The starting design is a 68-residue helical minibinder against MotX, a protein of the sodium-type polar flagellar motor of Gammaproteobacteria.

Target sequence: MCVDQDVELGLYYMENAAHQGLPAALEQLGRYYSRGTLVQQDKERAIPYLREAAAMGNLNARIQLAELLLRDYGSPLDYEDAYRWLYNSVTADQRTHNRIALLRQGLERRMPENIIARAKRRETFW

Starting binder: HKTEEEKRQEKIKKAIKALKKRIKALLKAKGSSISAEDIDEIIEEGGDNPEALLSLLKALEILLKAAQ

A model of the two together, with the target as the first chain:
Amino acid sequence: MCVDQDVELGLYYMENAAHQGLPAALEQLGRYYSRGTLVQQDKERAIPYLREAAAMGNLNARIQLAELLLRDYGSPLDYEDAYRWLYNSVTADQRTHNRIALLRQGLERRMPENIIARAKRRETFW
Amino acid sequence: HKTEEEKRQEKIKKAIKALKKRIKALLKAKGSSISAEDIDEIIEEGGDNPEALLSLLKALEILLKAAQ
Repeated sequence: MCVDQDVELGLYYMENAAHQGLPAALEQLGRYYSRGTLVQQDKERAIPYLREAAAMGNLNARIQLAELLLRDYGSPLDYEDAYRWLYNSVTADQRTHNRIALLRQGLERRMPENIIARAKRRETFW
Repeated sequence: HKTEEEKRQEKIKKAIKALKKRIKALLKAKGSSISAEDIDEIIEEGGDNPEALLSLLKALEILLKAAQ
């Protein structure tokens, strides 16, 4: 859809915050492109934003990234990281906990068992 | 006596507090997918980088108003 002057200014500030590495800004931009909110929808363009925010620990980005991957957006090369991030996520909200469990199950169905096991291991110092 | 950097950080903290209040009011009025509790988490997450947090909150206010 068309972007007006206020939307352009708001996106400018959001991009600035994302450029400084703020995970919530990256998650917001990923959400905008994934849903077509304020910008033309482009789920593939959402992936790099969500991936970066997820790597930094943003739970909403981890959930959204996994949702997109399970709908065949992005690359299967991201399944292990997406799984590991969800596996290491903690929430007190039961609905979110159940959502994460379902997303992990979905990713597991697409992953070899040795890769699932690798995703669950803590990194050890050699 | 406060330094110039300390005065600047105080201005940023005040701006963040004011934006937090305005954004929460906007979310309550509009029924956005972002909840008021999400704003508290955003502010806590960005506490180590107040300038970036200020930019994010400015963006949220502008974008929430534009969506009306």

All structures and binding effects here are computed, not measured, and may be mistaken.

The binder's third helix forms most of the interface. A52 and L56 lie against the target's loop residue L22, and S55 hydrogen bonds to target N16 and the backbone of Y13. Further along, K58, A59 and I62 gather around target Y13, L60 meets target M14 and Q28, and L63 sits among target V7, G10, L11, Y32 and L38. From helix 2, I42 touches target A24 and E45 hydrogen bonds to its backbone. Each mutant is built on, and compared with, the incumbent, the best design so far.

## Mutant 1: L63->I

Should L63->I be adopted, the target is predicted to be held more weakly. Isoleucine at this helix 3 position keeps target G10, Y32 and L38 but loses V7 and L11. It is as large and greasy as leucine, so shape is the likely cause: branching next to the backbone may fill the pocket less well. Leucine stays.

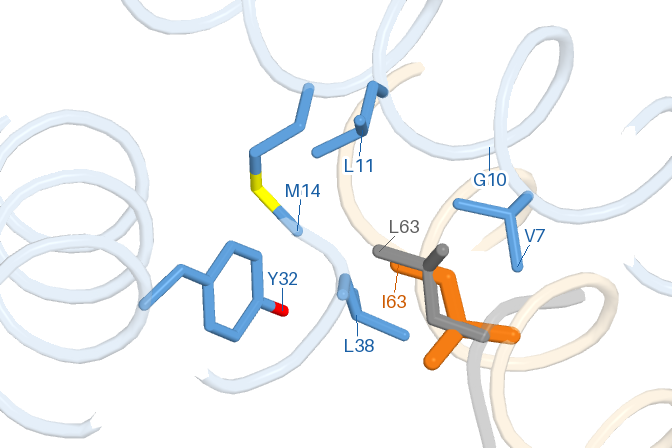
L63->I among target V7, G10, L11, M14, Y32 and L38, with the old side chain gray, the new one orange and target residues blue. Each close-up shows one of several predicted models, with close polar atoms joined by dashes; the text counts only contacts that most of the models share.

## Mutant 2: G46->I

Here G46->I sharply lowers predicted binding. Glycine in helix 2 only grazes target L22, whereas isoleucine presses against it, and binder L56 shifts from target A24 toward M14. The added hydrophobic contact may be wedging the binder out of position. Glycine stays.

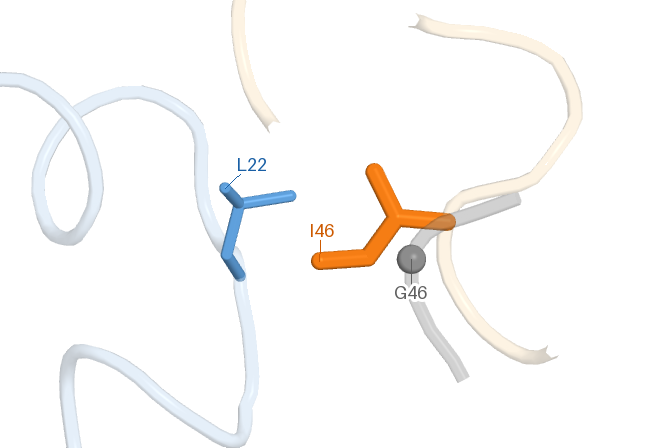
G46->I beside target L22.

## Mutant 3: A59->G

The computed binding verdict on A59->G is improved. Alanine rests against target G10, Y13 and M14, which glycine only brushes. Elsewhere, binder L56 gains target M14, A66 gains target L38, and S33 hydrogen bonds to target R35. Glycine usually costs helix stability, but removing the methyl group opposite the target's own glycine may let the helices settle closer. This mutant becomes the incumbent.

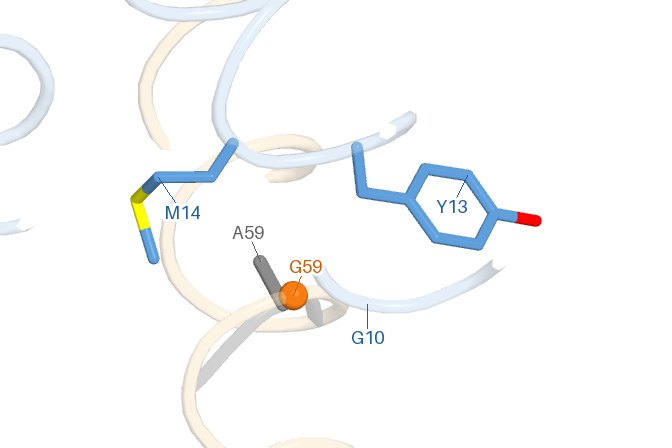
A59->G opposite target G10, Y13 and M14.

## Mutant 4: L60->F + L63->V

If I had to sum up the prediction for L60->F + L63->V in a word, it would be worse. Phenylalanine firms up a faint contact with target M14, while valine picks up M14 but loses V7, L11 and Y32. Binder A66 and A67 leave target L38, and the S33 hydrogen bond goes. Valine's short reach echoes mutant 1, though either edit could be responsible. Neither is kept.

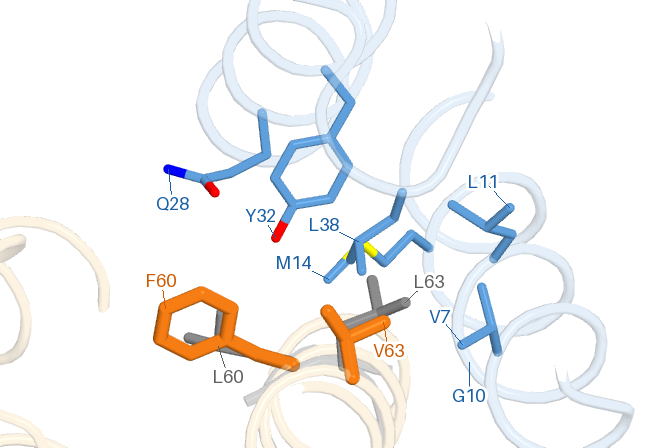
L60->F + L63->V with target V7, G10, L11, M14, Q28, Y32 and L38.

## Mutant 5: A52->G

If A52->G were made, modelled binding would be about the same. Alanine, early in helix 3, touches target Q20 and L22; glycine makes only light contact with them and A17. The methyl group seems to contribute little, and the incumbent stands.

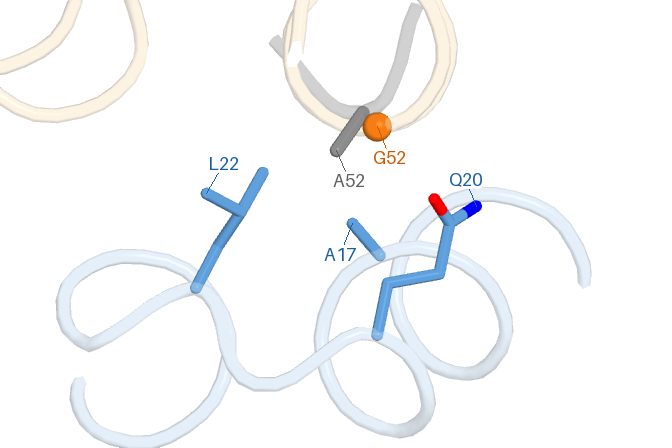
A52->G near target A17, Q20 and L22.

## Mutant 6: L60->K

Should L60->K be adopted, the target is expected to be held about equally tightly. In the incumbent, leucine only skims target M14, Q28 and Y32. Lysine lays its carbon chain against M14 and Q28 and hydrogen bonds to Q28, while binder S33 loses its bond to target R35. The position apparently tolerates a long charged side chain, but the edit is not kept.

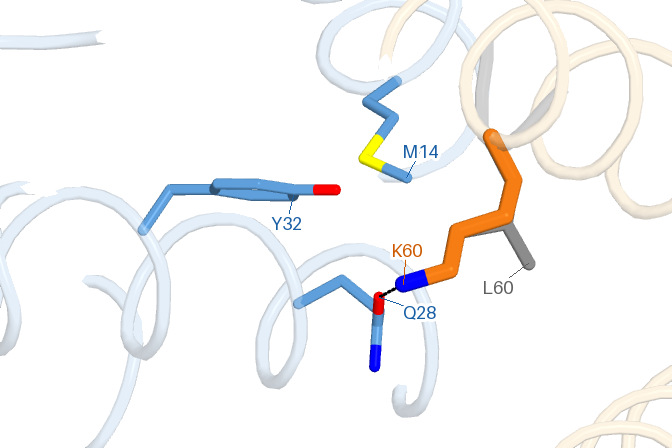
L60->K with target M14, Q28 and Y32.

## Mutant 7: A52->I + L63->F

Here A52->I + L63->F greatly lowers predicted binding. Isoleucine adds target A17 to alanine's contacts. Phenylalanine gains target M14 and V39 but loses G10, and binder A66 lifts off target L38. Even a new salt bridge from binder D38 to target R31 does not compensate. Bulk at either site may push helix 3 from its seat, and both edits are dropped.

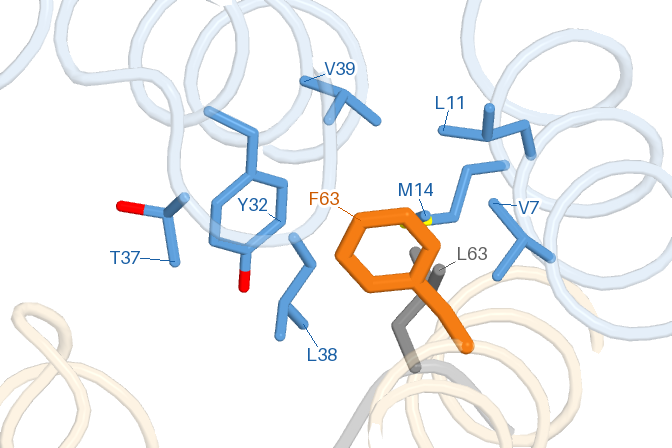
The L63->F edit among target V7, L11, M14, Y32, T37, L38 and V39.

## Mutant 8: G59->A + A66->N

The predicted verdict on G59->A + A66->N is worsened binding. Alanine regains its contacts with target G10, Y13 and M14, and asparagine, near the end of helix 3, trades target L38 for V7. Binder L56 loses target M14, and A67 loses target L38. This looks like mutant 3 in reverse, although asparagine may contribute. The incumbent stands.

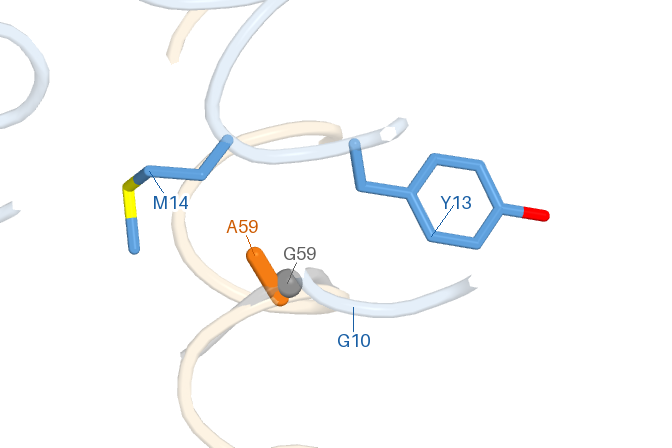
The G59->A edit facing target G10, Y13 and M14.

## Mutant 9: K58->V + G59->Q

In a word or two, the prediction for K58->V + G59->Q is far worse. The binder can no longer be placed reliably, so its new contacts are unknown. Valine removes the long chain that lay against target Y13, and glutamine probably demands more room than exists opposite target G10. Either could upset the fit, and neither is kept.

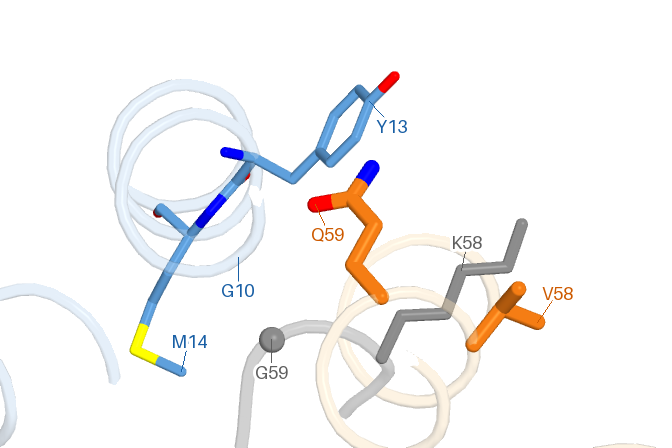
K58->V + G59->Q with target G10, Y13 and M14.

## Mutant 10: I34->V + A52->F

If I34->V + A52->F were made, modelled binding would be badly compromised. Loop position 34 grazes target Q28 both before and after. Phenylalanine keeps target Q20 but loses L22; binder I42 gains target Q28, and A66 loses target L38. An oversized ring at 52 is the likelier cause, though valine could affect the binder's own fold. Both are dropped.

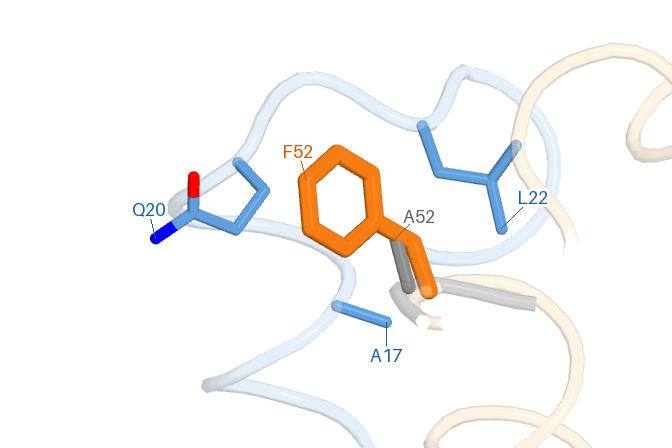
The A52->F edit near target A17, Q20 and L22.

## Mutant 11: N49->L + L53->H

Should N49->L + L53->H be adopted, the target is predicted to be held more weakly. Loop position 49 stays marginal, brushing target Q20 and G21 instead of Q20 and L22. Histidine in helix 3 meets target L22 more firmly than leucine did, while binder S33 and A66 lose their distant contacts. Crowding at L22 is possible, but the contacts give no clear explanation. The incumbent stands.

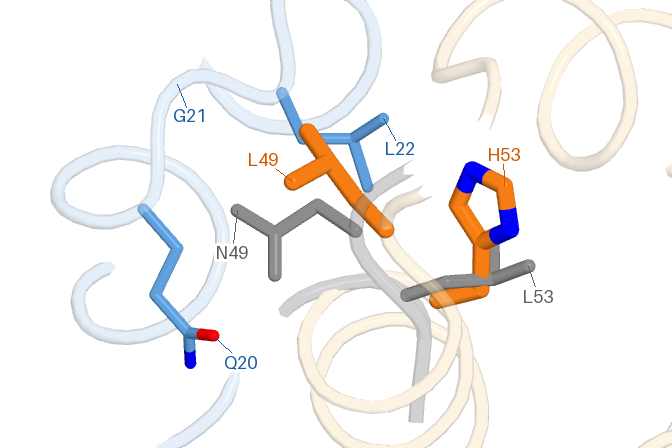
N49->L + L53->H by target Q20, G21 and L22.

## Mutant 12: E45->D + A52->M

Here E45->D + A52->M lowers computed binding by a wide margin. Aspartate, one carbon shorter, loses glutamate's contact with target P23 and its hydrogen bond to the A24 backbone. Methionine keeps target Q20 but loses L22, and binder A66 again leaves target L38. Too little reach at 45 and too much bulk at 52 are both plausible. Neither edit is kept.

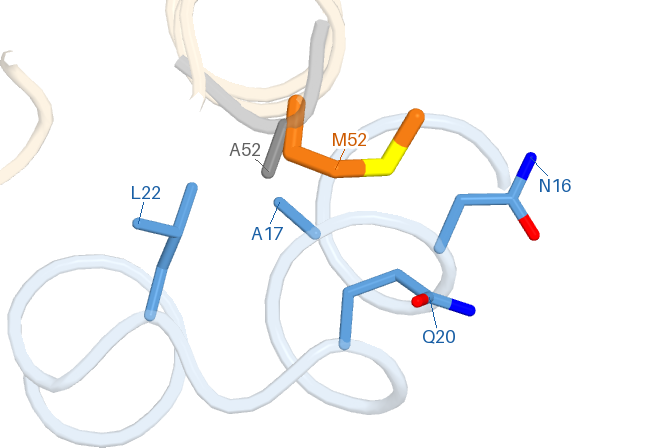
The A52->M edit with target N16, A17, Q20 and L22.

## Mutant 13: L64->I + A67->E

The modelled binding verdict on L64->I + A67->E is improved. At the end of helix 3, alanine touched only target L38; glutamate lies along T37 and L38 and hydrogen bonds to Y32. Position 64, previously without a steady contact, now brushes Y32. Binder I42 and L60 settle against target Q28 and E45 against target A24, though the S33 bond is lost. Glutamate's carbon stem and polar tip seem suited to this mixed surface, but the edits are not tested apart. Both enter the new incumbent.

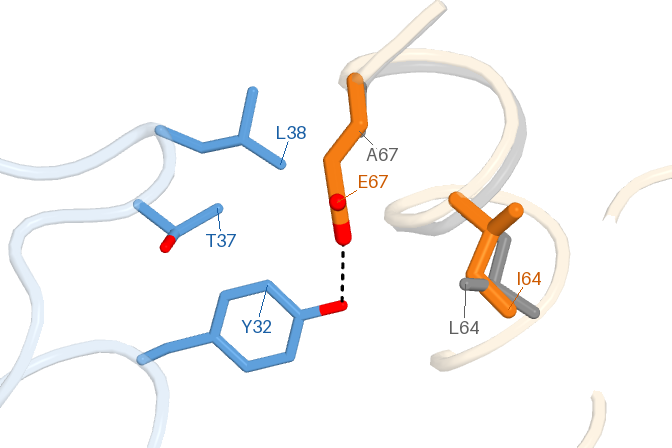
L64->I + A67->E beside target Y32, T37 and L38.

## Mutant 14: A66->N

Summed up in a word, the prediction for A66->N is neutral. Asparagine keeps alanine's contact with target L38 and adds V7, to no clear benefit. That points to the restored A59 as the trouble in mutant 8, although the incumbent has changed since. Alanine stays at 66.

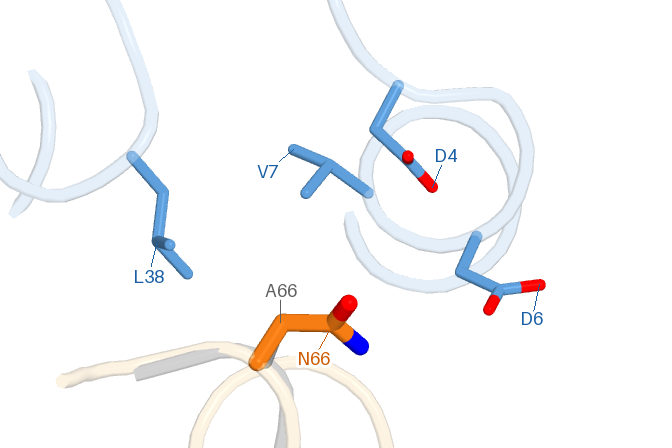
A66->N near target D4, D6, V7 and L38.

## Mutant 15: D38->E

If D38->E were made, predicted binding would be essentially untouched. Aspartate in helix 2 hardly reaches target R31. The longer glutamate forms a salt bridge with it, while binder I42 loses target Q28. The gain and loss may cancel, or the bridge may be worth little in competition with water. The incumbent stands.

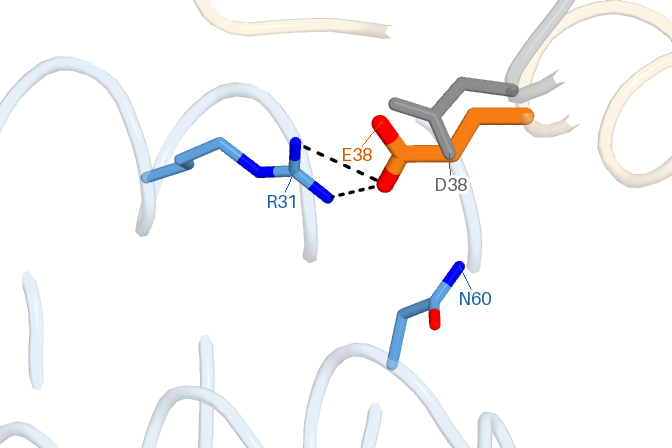
D38->E with target R31 and N60.

## Mutant 16: G46->V + L63->H

Should G46->V + L63->H be adopted, the target is expected to be held far more weakly. Valine presses on target L22, as isoleucine did in mutant 2. Histidine keeps target Y32 and L38 and adds T37, but abandons V7, G10 and M14, perhaps because a polar ring suits that greasy pocket poorly. Binder I42 loses target Q28, and hydrogen bonds from E45 to target N58 and from N49 to the target's Q20 backbone disappear. Either edit could account for the drop, and neither is kept.

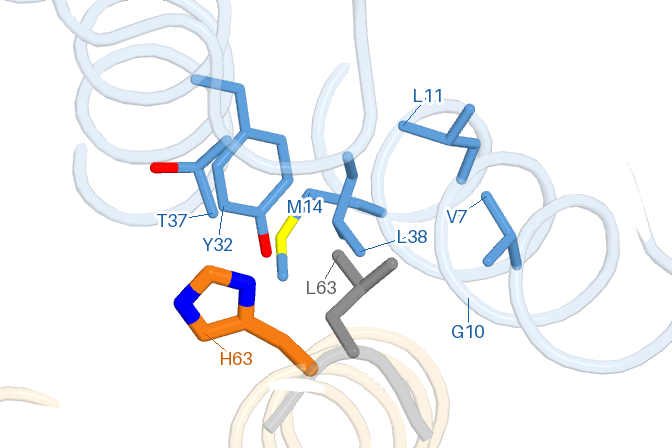
The L63->H edit among target V7, G10, L11, M14, Y32, T37 and L38.

## What MotX wants from a binder

The best design is mutant 13, carrying A59->G + L64->I + A67->E. Its predicted binding is far better than that of the start, and its interface is modelled with confidence.

Final binder: HKTEEEKRQEKIKKAIKALKKRIKALLKAKGSSISAEDIDEIIEEGGDNPEALLSLLKGLEILIKAEQ

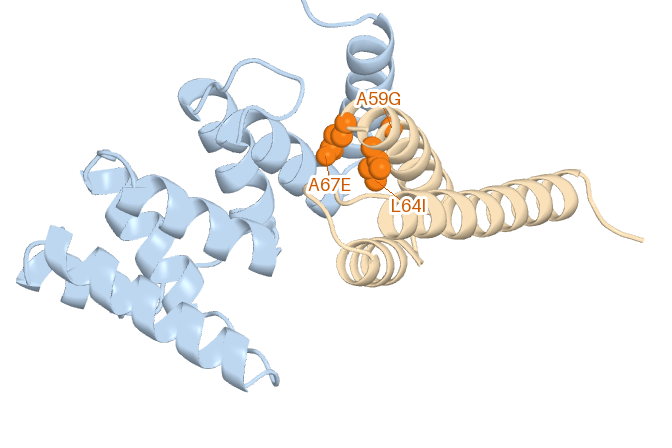
The final complex, with the target pale blue, the binder pale orange and the side chains changed from the start as orange spheres.

The predictions favor a helix lying close against target G10, Y13 and M14, with glycine at binder position 59 and leucine at 63 filling the pocket between target V7, M14, Y32 and L38. Beside target L22 they favor glycine at 46 and alanine or glycine at 52. Glutamate at 67, paired with isoleucine at 64, appears to secure the helix end at target Y32, and glutamate at 45 has the length to reach the target's A24 backbone. Binder I42, S55, L56 and I62 also carry the modelled interface but are never varied, while positions 38, 60 and 66 each tolerate a polar replacement.

The predictions argue against bulk at 46, 52 and 59 and against the replacements tried for L63, although much of that evidence comes from paired edits. On this surface, a close fit appears to count for more than an extra contact or salt bridge.